Nanobody recognition of a DUF2789 domain-containing protein

The target was a DUF2789 domain-containing protein from Pseudomonadota. Its site combined a helical surface of acidic and hydrophobic side chains with the loop at the start of the chain.

Target sequence: METTGYHTLNDLFAQLGLSSEDAAIHEFLITHYLHRHEKLSSASFWSEGQRDFLRSAIEEDSDWCVAVDELDTLLRH

Starting nanobody sequence: QVQLQESGGGLVQAGGSLRLSCTTSGFVIMLYAVSWFRQAPGEEREFVGAIRGYDGRTDYADSVKGRFTISRDNAKNTFYLQMNSLKTEDTAVYYCAKGRGVSSSSSPEEYDYWGQGTQVTVSS

Predicted complex (target, then binder):
């Protein structure tokens, strides 16, 4: 899969106002979970601003799509 | 500082086996794909195989499928390339490389950090 020119998962965490270091990202992924029916952008652990950003990133054809897809997948472990 | 270091290369007879190690630091290995590439003199880097971040799914070049196996040890921050049934055409410098995210690729351009390489020489 070609990902050159797309934002990384680290970039996404920074954009959401979260610690973007690998250890913090890994910690986030093991302490948060999306249920089968839950959309990424509607999860209760986001702030309203975080939800608004994620919703826009999903709806628009944006450079965030790789990172958003990775986050969605990784939160459904 | 992201670092990758290959080791375990050497001289081995055709039909033999060798295990390469890629010791890493400066990143959380579960978040990234790691790939092995090889390069013989005068040739371009050739994809050998990759292991995805998290689920650990592996993929291999056709020329090594069934003979080579990639694994990782999260506790040791180390990836392995087990090479069995070696052939003289496997002679090359072998590199490990870190991707930008969990997905793997056979394209060298998708890897942002590389080890220095380890020589594998397969004699007839």
């Amino acid at each position: 899969m070609e990902t050159t020119g797309y934002h990384t998962l680290n970039d996404l965490f920074a954009q959401l106002g979260l610690s973007s270091e690998d250890a913090a990202i890994h910690e986030f992924l093991i302490t948060h979970y999306l249920h089968r029916h839950e959309k990424l952008s509607s999860a209760s652990f986001w702030s309203e601003g975080q939800r608004d950003f994620l919703r826009s990133a999903i709806e628009e054809d944006s450079d965030w799509c790789v990172a958003v897809d990775e986050l969605d997948t990784l939160l459904r472990h | 500082q992201v670092q990758l270091q290959e080791s375990g290369g050497g001289l081995v007879q055709a039909g033999g086996s060798l295990r390469l190690s890629c010791t890493t630091s400066g990143f959380v290995i579960m978040l990234y794909a790691v790939s092995w590439f090889r390069q013989a003199p005068g040739e371009e880097r050739e994809f050998v195989g990759a292991i995805r971040g998290y689920d650990g799914r592996t993929d291999y070049a056709d020329s090594v499928k069934g003979r080579f196996t990639i694994s990782r040890d999260n506790a040791k921050n180390t990836f392995y390339l087990q090479m069995n049934s070696l052939k003289t055409e496997d002679t090359a410098v072998y590199y490990c490389a870190k991707g930008r995210g969990v997905s793997s690729s056979s394209s060298p351009e998708e890897y942002d950090y590389w080890g220095q390489g380890t020589q594998v020489t397969v004699s007839s």

All structures and outcomes here came from computation, and no affinity was measured. Residues are numbered sequentially along each chain, without an antibody numbering scheme.

At the start, the binder's CDR1 loop gathered Val28, Leu31 and Tyr32 around target Asp22. Tyr54 of CDR2 lay against target His26, Leu29 and Leu74, while CDR3 reached target Glu70 through Val102 and target Thr3 through Glu110.

The first variant carried V102I. Binder Val102 rested on target Glu70 and Leu74, with a backbone hydrogen bond to Glu70. Predicted binding became stronger, and the mutation was kept. Isoleucine preserved those contacts and also reached target Thr73, so its extra carbon probably improved the fit. Binder Tyr54 meanwhile left target His26 and Leu29 for His77.

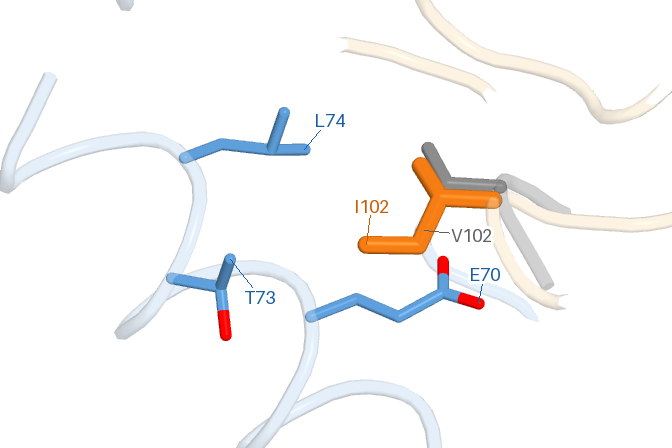
V102I beside target Glu70, Thr73 and Leu74, with the old side chain gray, the new one orange and target residues blue. The close-ups each come from a single predicted structure, whose polar contacts are dashed; only those that persist from model to model count as bonds in the text.

M30W enlarged a CDR1 methionine that lay against target His26. Predicted binding was far weaker than for the best design so far. No reliable bound arrangement emerged, and the rigid indole may have been hard to accommodate in this background.

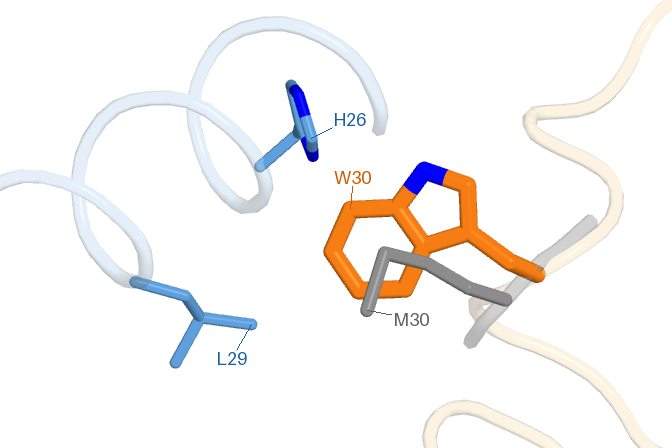
M30W with target His26 and Leu29.

V28N, R100N and I102A came together. Binder Val28 touched target Asp22 and His26, Arg100 grazed target Thr3, and Ile102 covered target Glu70, Thr73 and Leu74. The variant was predicted to bind much more weakly and could not be placed with confidence. Lost hydrophobic packing at positions 28 and 102 was a plausible cause, though neither was isolated.

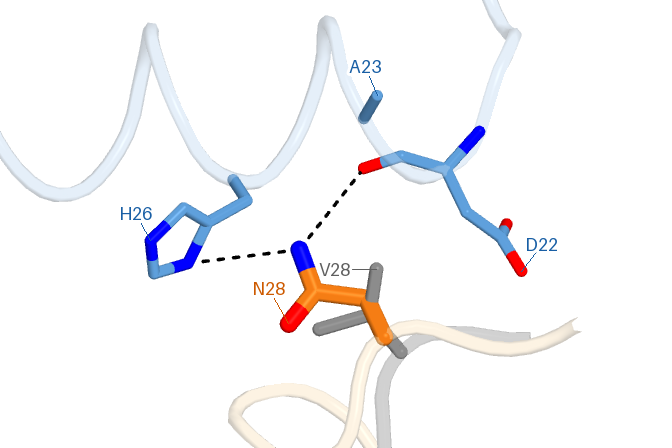
V28N with target Asp22, Ala23 and His26.

The next variant combined M30L, L31F and Y111V. Binder Met30 touched target His26, Leu31 touched target Asp22 and Ile25, and Tyr111 had no lasting contact. Predicted binding weakened sharply, leaving no dependable structure. Reshaped CDR1 side chains might have fitted poorly despite remaining hydrophobic, or Tyr111 might have supported CDR3.

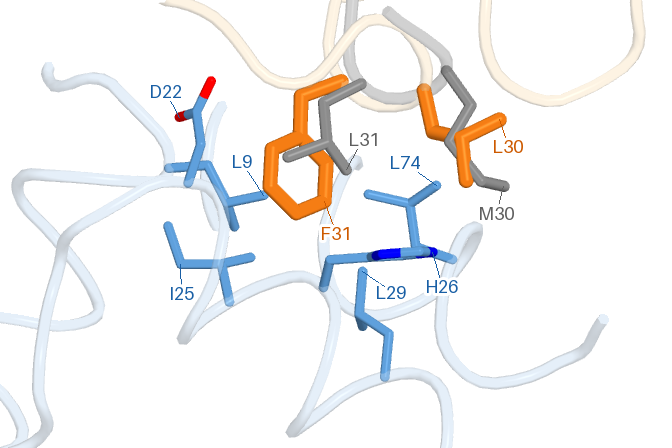
L31F and M30L overlaid on the earlier pose, with target residues including Asp22, Ile25 and His26.

I102R and E109L replaced the binder isoleucine on target Glu70, Thr73 and Leu74, and a glutamate with no steady partner. The result was far weaker predicted binding, with an uncertain placement. Arginine could in principle pair with Glu70, but it probably suited Leu74 less well than a compact nonpolar group did.

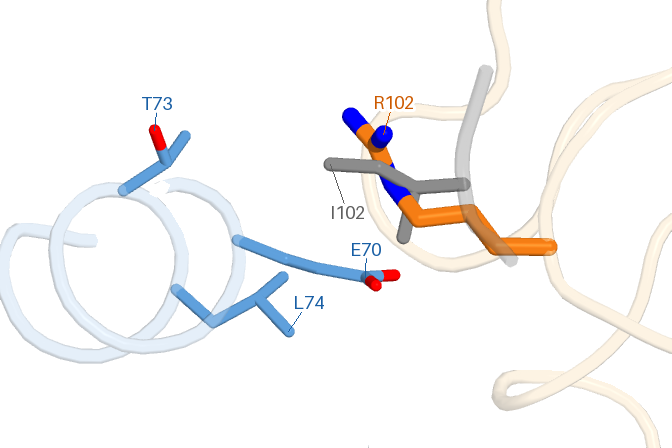
I102R with target Glu70, Thr73 and Leu74.

M30L, G101F and E109I followed. Binder Met30 leaned on target His26, Gly101 brushed target Glu70, and Glu109 made no regular contact. Predicted binding fell steeply, and no convincing complex formed. Glycine permits backbone shapes that phenylalanine disfavors, so CDR3 may have been distorted, although the other mutations could have contributed.

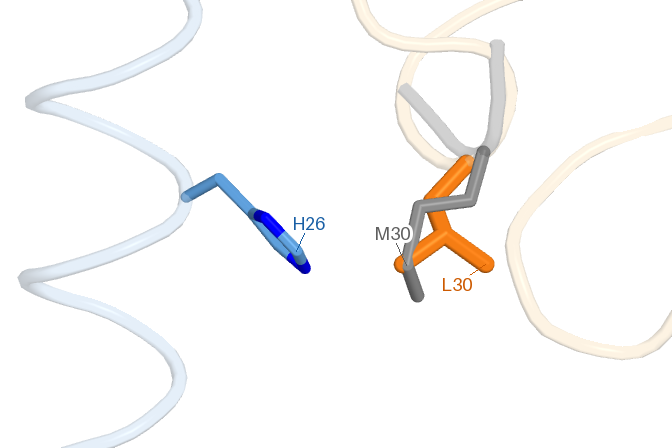
M30L overlaid on the earlier pose, with target His26.

Another variant joined Y54D, R100G and I102N. Binder Tyr54 contacted target Leu74 and His77, Arg100 skimmed target Thr3, and Ile102 also met Leu74. Binding was predicted to be much weaker, and the geometry was unresolved. Two small polar groups would probably have covered that leucine poorly, and aspartate added charge near an acidic helix.

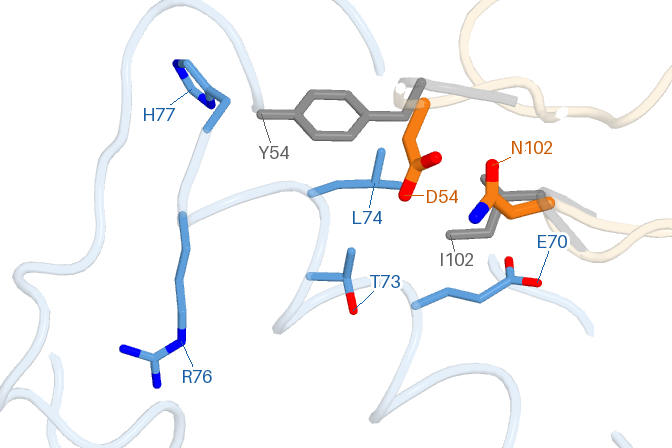
Y54D and I102N overlaid on the earlier pose, with target Glu70, Thr73, Leu74, Arg76 and His77.

S103Y replaced a CDR3 serine that only just reached target Glu70. This gave stronger predicted binding and was carried forward with V102I. The tyrosine lay against target Met1 and Glu70 and hydrogen-bonded to Asp69 and Thr73, apparently spanning a gap that serine could not.

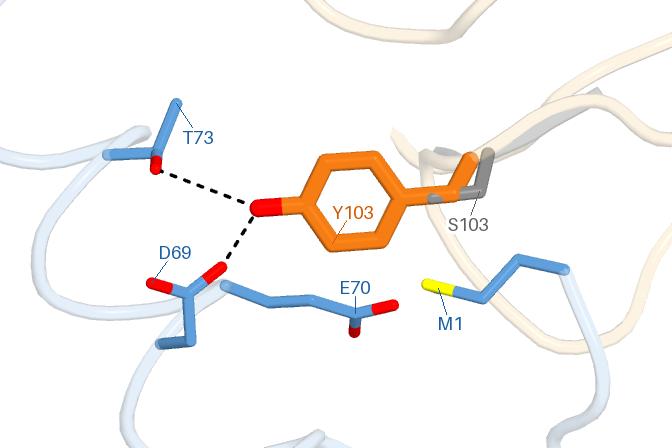
S103Y with target Met1, Asp69, Glu70 and Thr73.

L31I, Y32L and Y103K altered that tyrosine and two CDR1 residues. Binder Leu31 touched target Asp22 and Ile25, and Tyr32 hydrogen-bonded to target Asn10 and Asp22. Predicted binding was far weaker, with no trustworthy pose. One possible reason was that leucine lacks the hydroxyl with which Tyr32 could engage its polar partners.

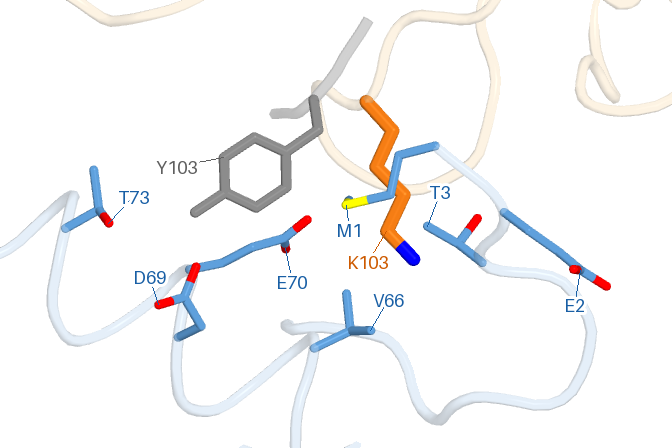
Y103K overlaid on the earlier pose, with target residues including Met1, Asp69, Glu70 and Thr73.

V28H, I102Y and Y103K changed the binder's valine on target Asp22 and both residues that lay on target Glu70. Much weaker predicted binding followed, and the new contacts could not be established. Rings at positions 28 and 102 may have crowded sites that accommodated branched aliphatic groups.

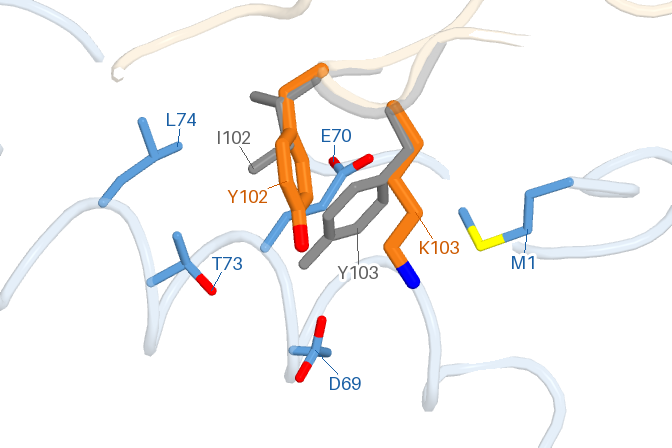
I102Y and Y103K overlaid on the earlier pose, with target Met1, Asp69, Glu70, Thr73 and Leu74.

Y54H and Y103N replaced two binder tyrosines, the first touching target Thr73, Leu74 and His77, the second hydrogen-bonded to target Asp69 and Thr73. Predicted binding strengthened, making this the best design so far. His54 retained Thr73 and Leu74, Asn103 had no steady contact, and binder Met30 gained target Leu29. With so much contact lost, the structure did not readily explain the gain.

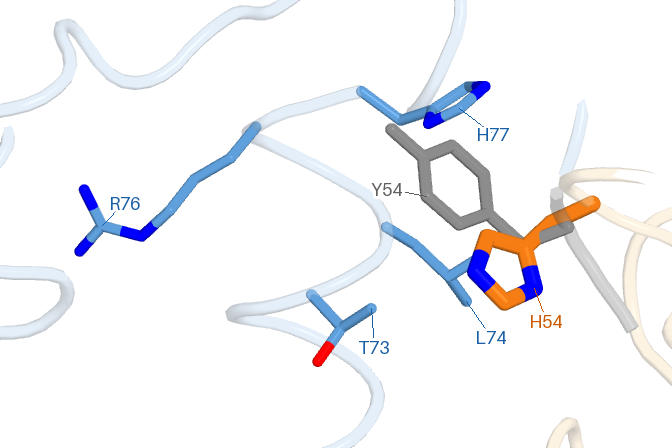
Y54H with target Thr73, Leu74, Arg76 and His77.

M30W was then tried in this background, where binder Met30 touched target His26 and Leu29. Predicted binding was again far weaker. The nanobody had no well-defined placement, so crowding by the indole remained a conjecture.

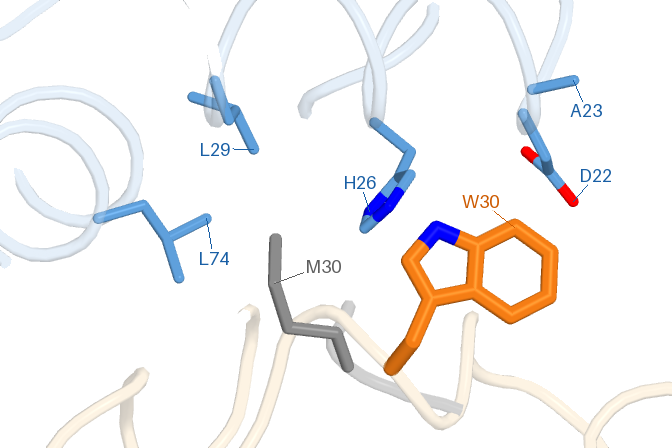
M30W with target Asp22, Ala23, His26, Leu29 and Leu74.

V28T exchanged a methyl group for a hydroxyl. Binder Val28 sat against target Asp22 and His26, its backbone hydrogen-bonded to Asp22. The change greatly weakened predicted binding and left no reliable pose. Because threonine nearly matches valine in shape, the result suggested that nonpolar character mattered here.

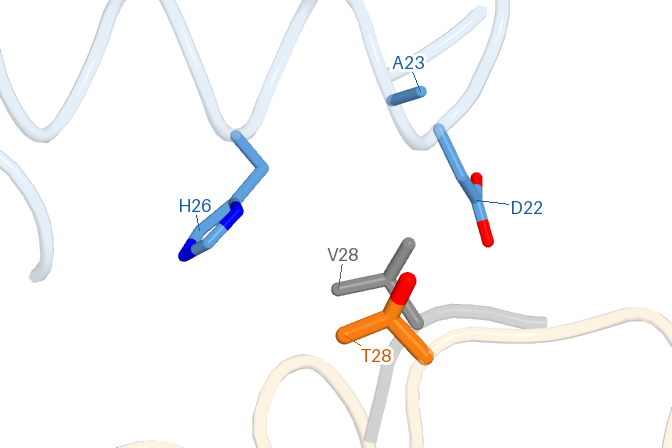
V28T overlaid on the earlier pose, with target Asp22, Ala23 and His26.

M30W next appeared with N103Y and S104L. Binder Met30 still touched target His26 and Leu29, while Asn103 and Ser104 lacked steady partners. Predicted binding was stronger, and all three mutations were kept. Trp30 spread across target His26, Leu29, Ile30, Leu74 and His77. Tyr103 met target Thr3, Val66 and Glu70 and hydrogen-bonded to Asp69. Leu104 made no lasting contact, and His54 lost target Thr73. Since tryptophan alone had failed, the CDR3 changes probably favored a pose in which its ring could be buried.

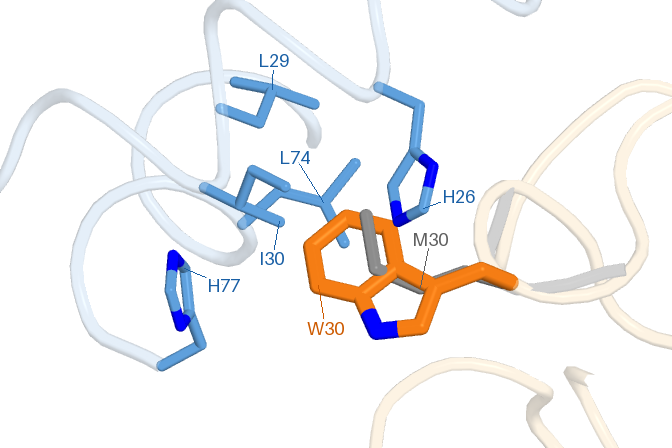
M30W with target His26, Leu29, Ile30, Leu74 and His77.

W30N put a small amide in place of the binder's indole on that patch. Predicted binding was weaker, so tryptophan stayed. Asn30 touched only target His26, and contacts with target Thr3 and Thr4 rearranged. Uncovering target Leu29, Ile30 and Leu74 was the likely cost.

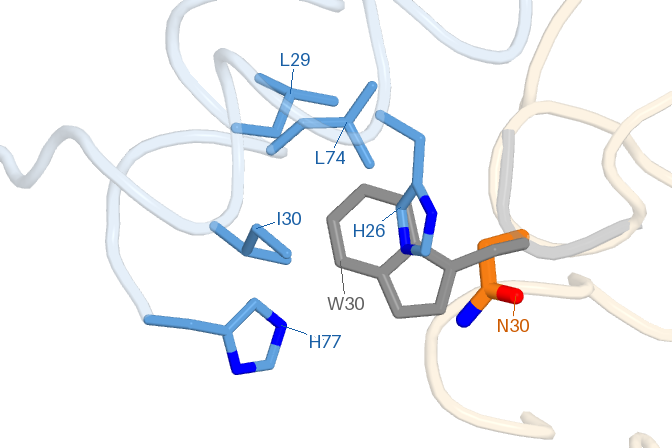
W30N with target His26, Leu29, Ile30, Leu74 and His77.

F27K replaced a CDR1 phenylalanine that scarcely touched target Asp22. This variant had far weaker predicted binding. Lys27 reached target His26, but binder Val28 lost its backbone hydrogen bond to Asp22, and contacts with target Thr3 and Thr4 shifted. Phenylalanine may have held CDR1 in shape from within.

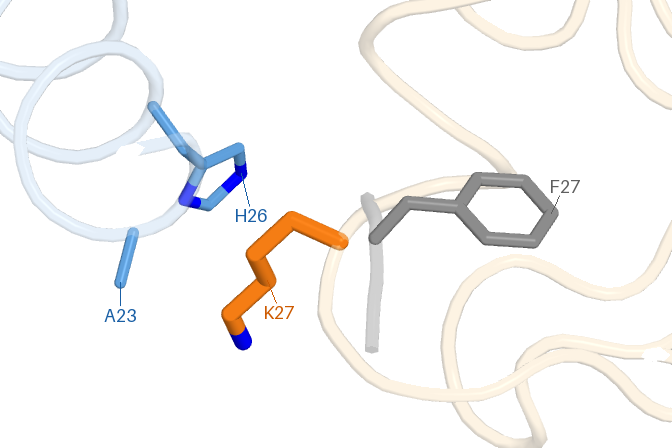
F27K with target Ala23 and His26, the earlier binder overlaid on the new pose.

The best design overall carried M30W, Y54H, V102I, S103Y and S104L. Its predicted binding was far stronger than that of the starting nanobody, and its interface was modelled with confidence.

Final sequence: QVQLQESGGGLVQAGGSLRLSCTTSGFVIWLYAVSWFRQAPGEEREFVGAIRGHDGRTDYADSVKGRFTISRDNAKNTFYLQMNSLKTEDTAVYYCAKGRGIYLSSSPEEYDYWGQGTQVTVSS

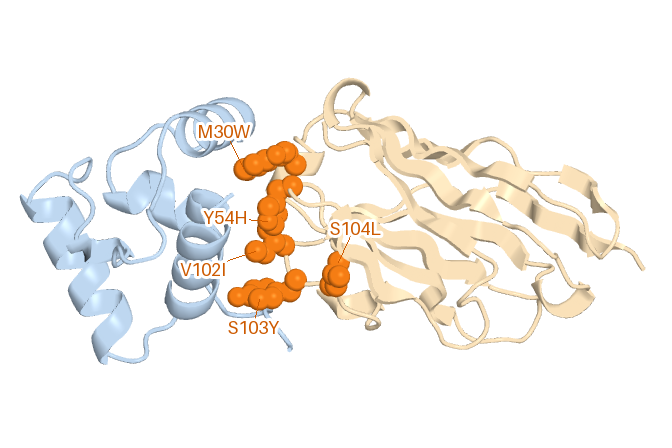
The final complex, with the target pale blue, the binder pale orange and side chains that differ from the start as orange spheres.

The predictions favored a binder that surrounded target Asp22 with nonpolar Val28 and Leu31 and hydrogen-bonding Tyr32, with Phe27 retained beside them. They favored isoleucine at position 102 against target Glu70, Thr73 and Leu74, and accepted histidine or tyrosine at 54 beside that leucine. Binder Glu110 supplied hydrogen bonds to target Thr3. Tyrosine at 103 usefully reached target Asp69, although it was not indispensable. Tryptophan at 30 covered the hydrophobic patch around target Leu29, but helped only in the company of Tyr103 and Leu104.

The changes to avoid, on these predictions, were a polar residue at binder position 28, lysine at 27, and tryptophan at 30 without its CDR3 partners. Small, polar, charged or aromatic replacements for Ile102 and lysine at 103 were also disfavored, though less certainly, because each was tried only alongside other mutations.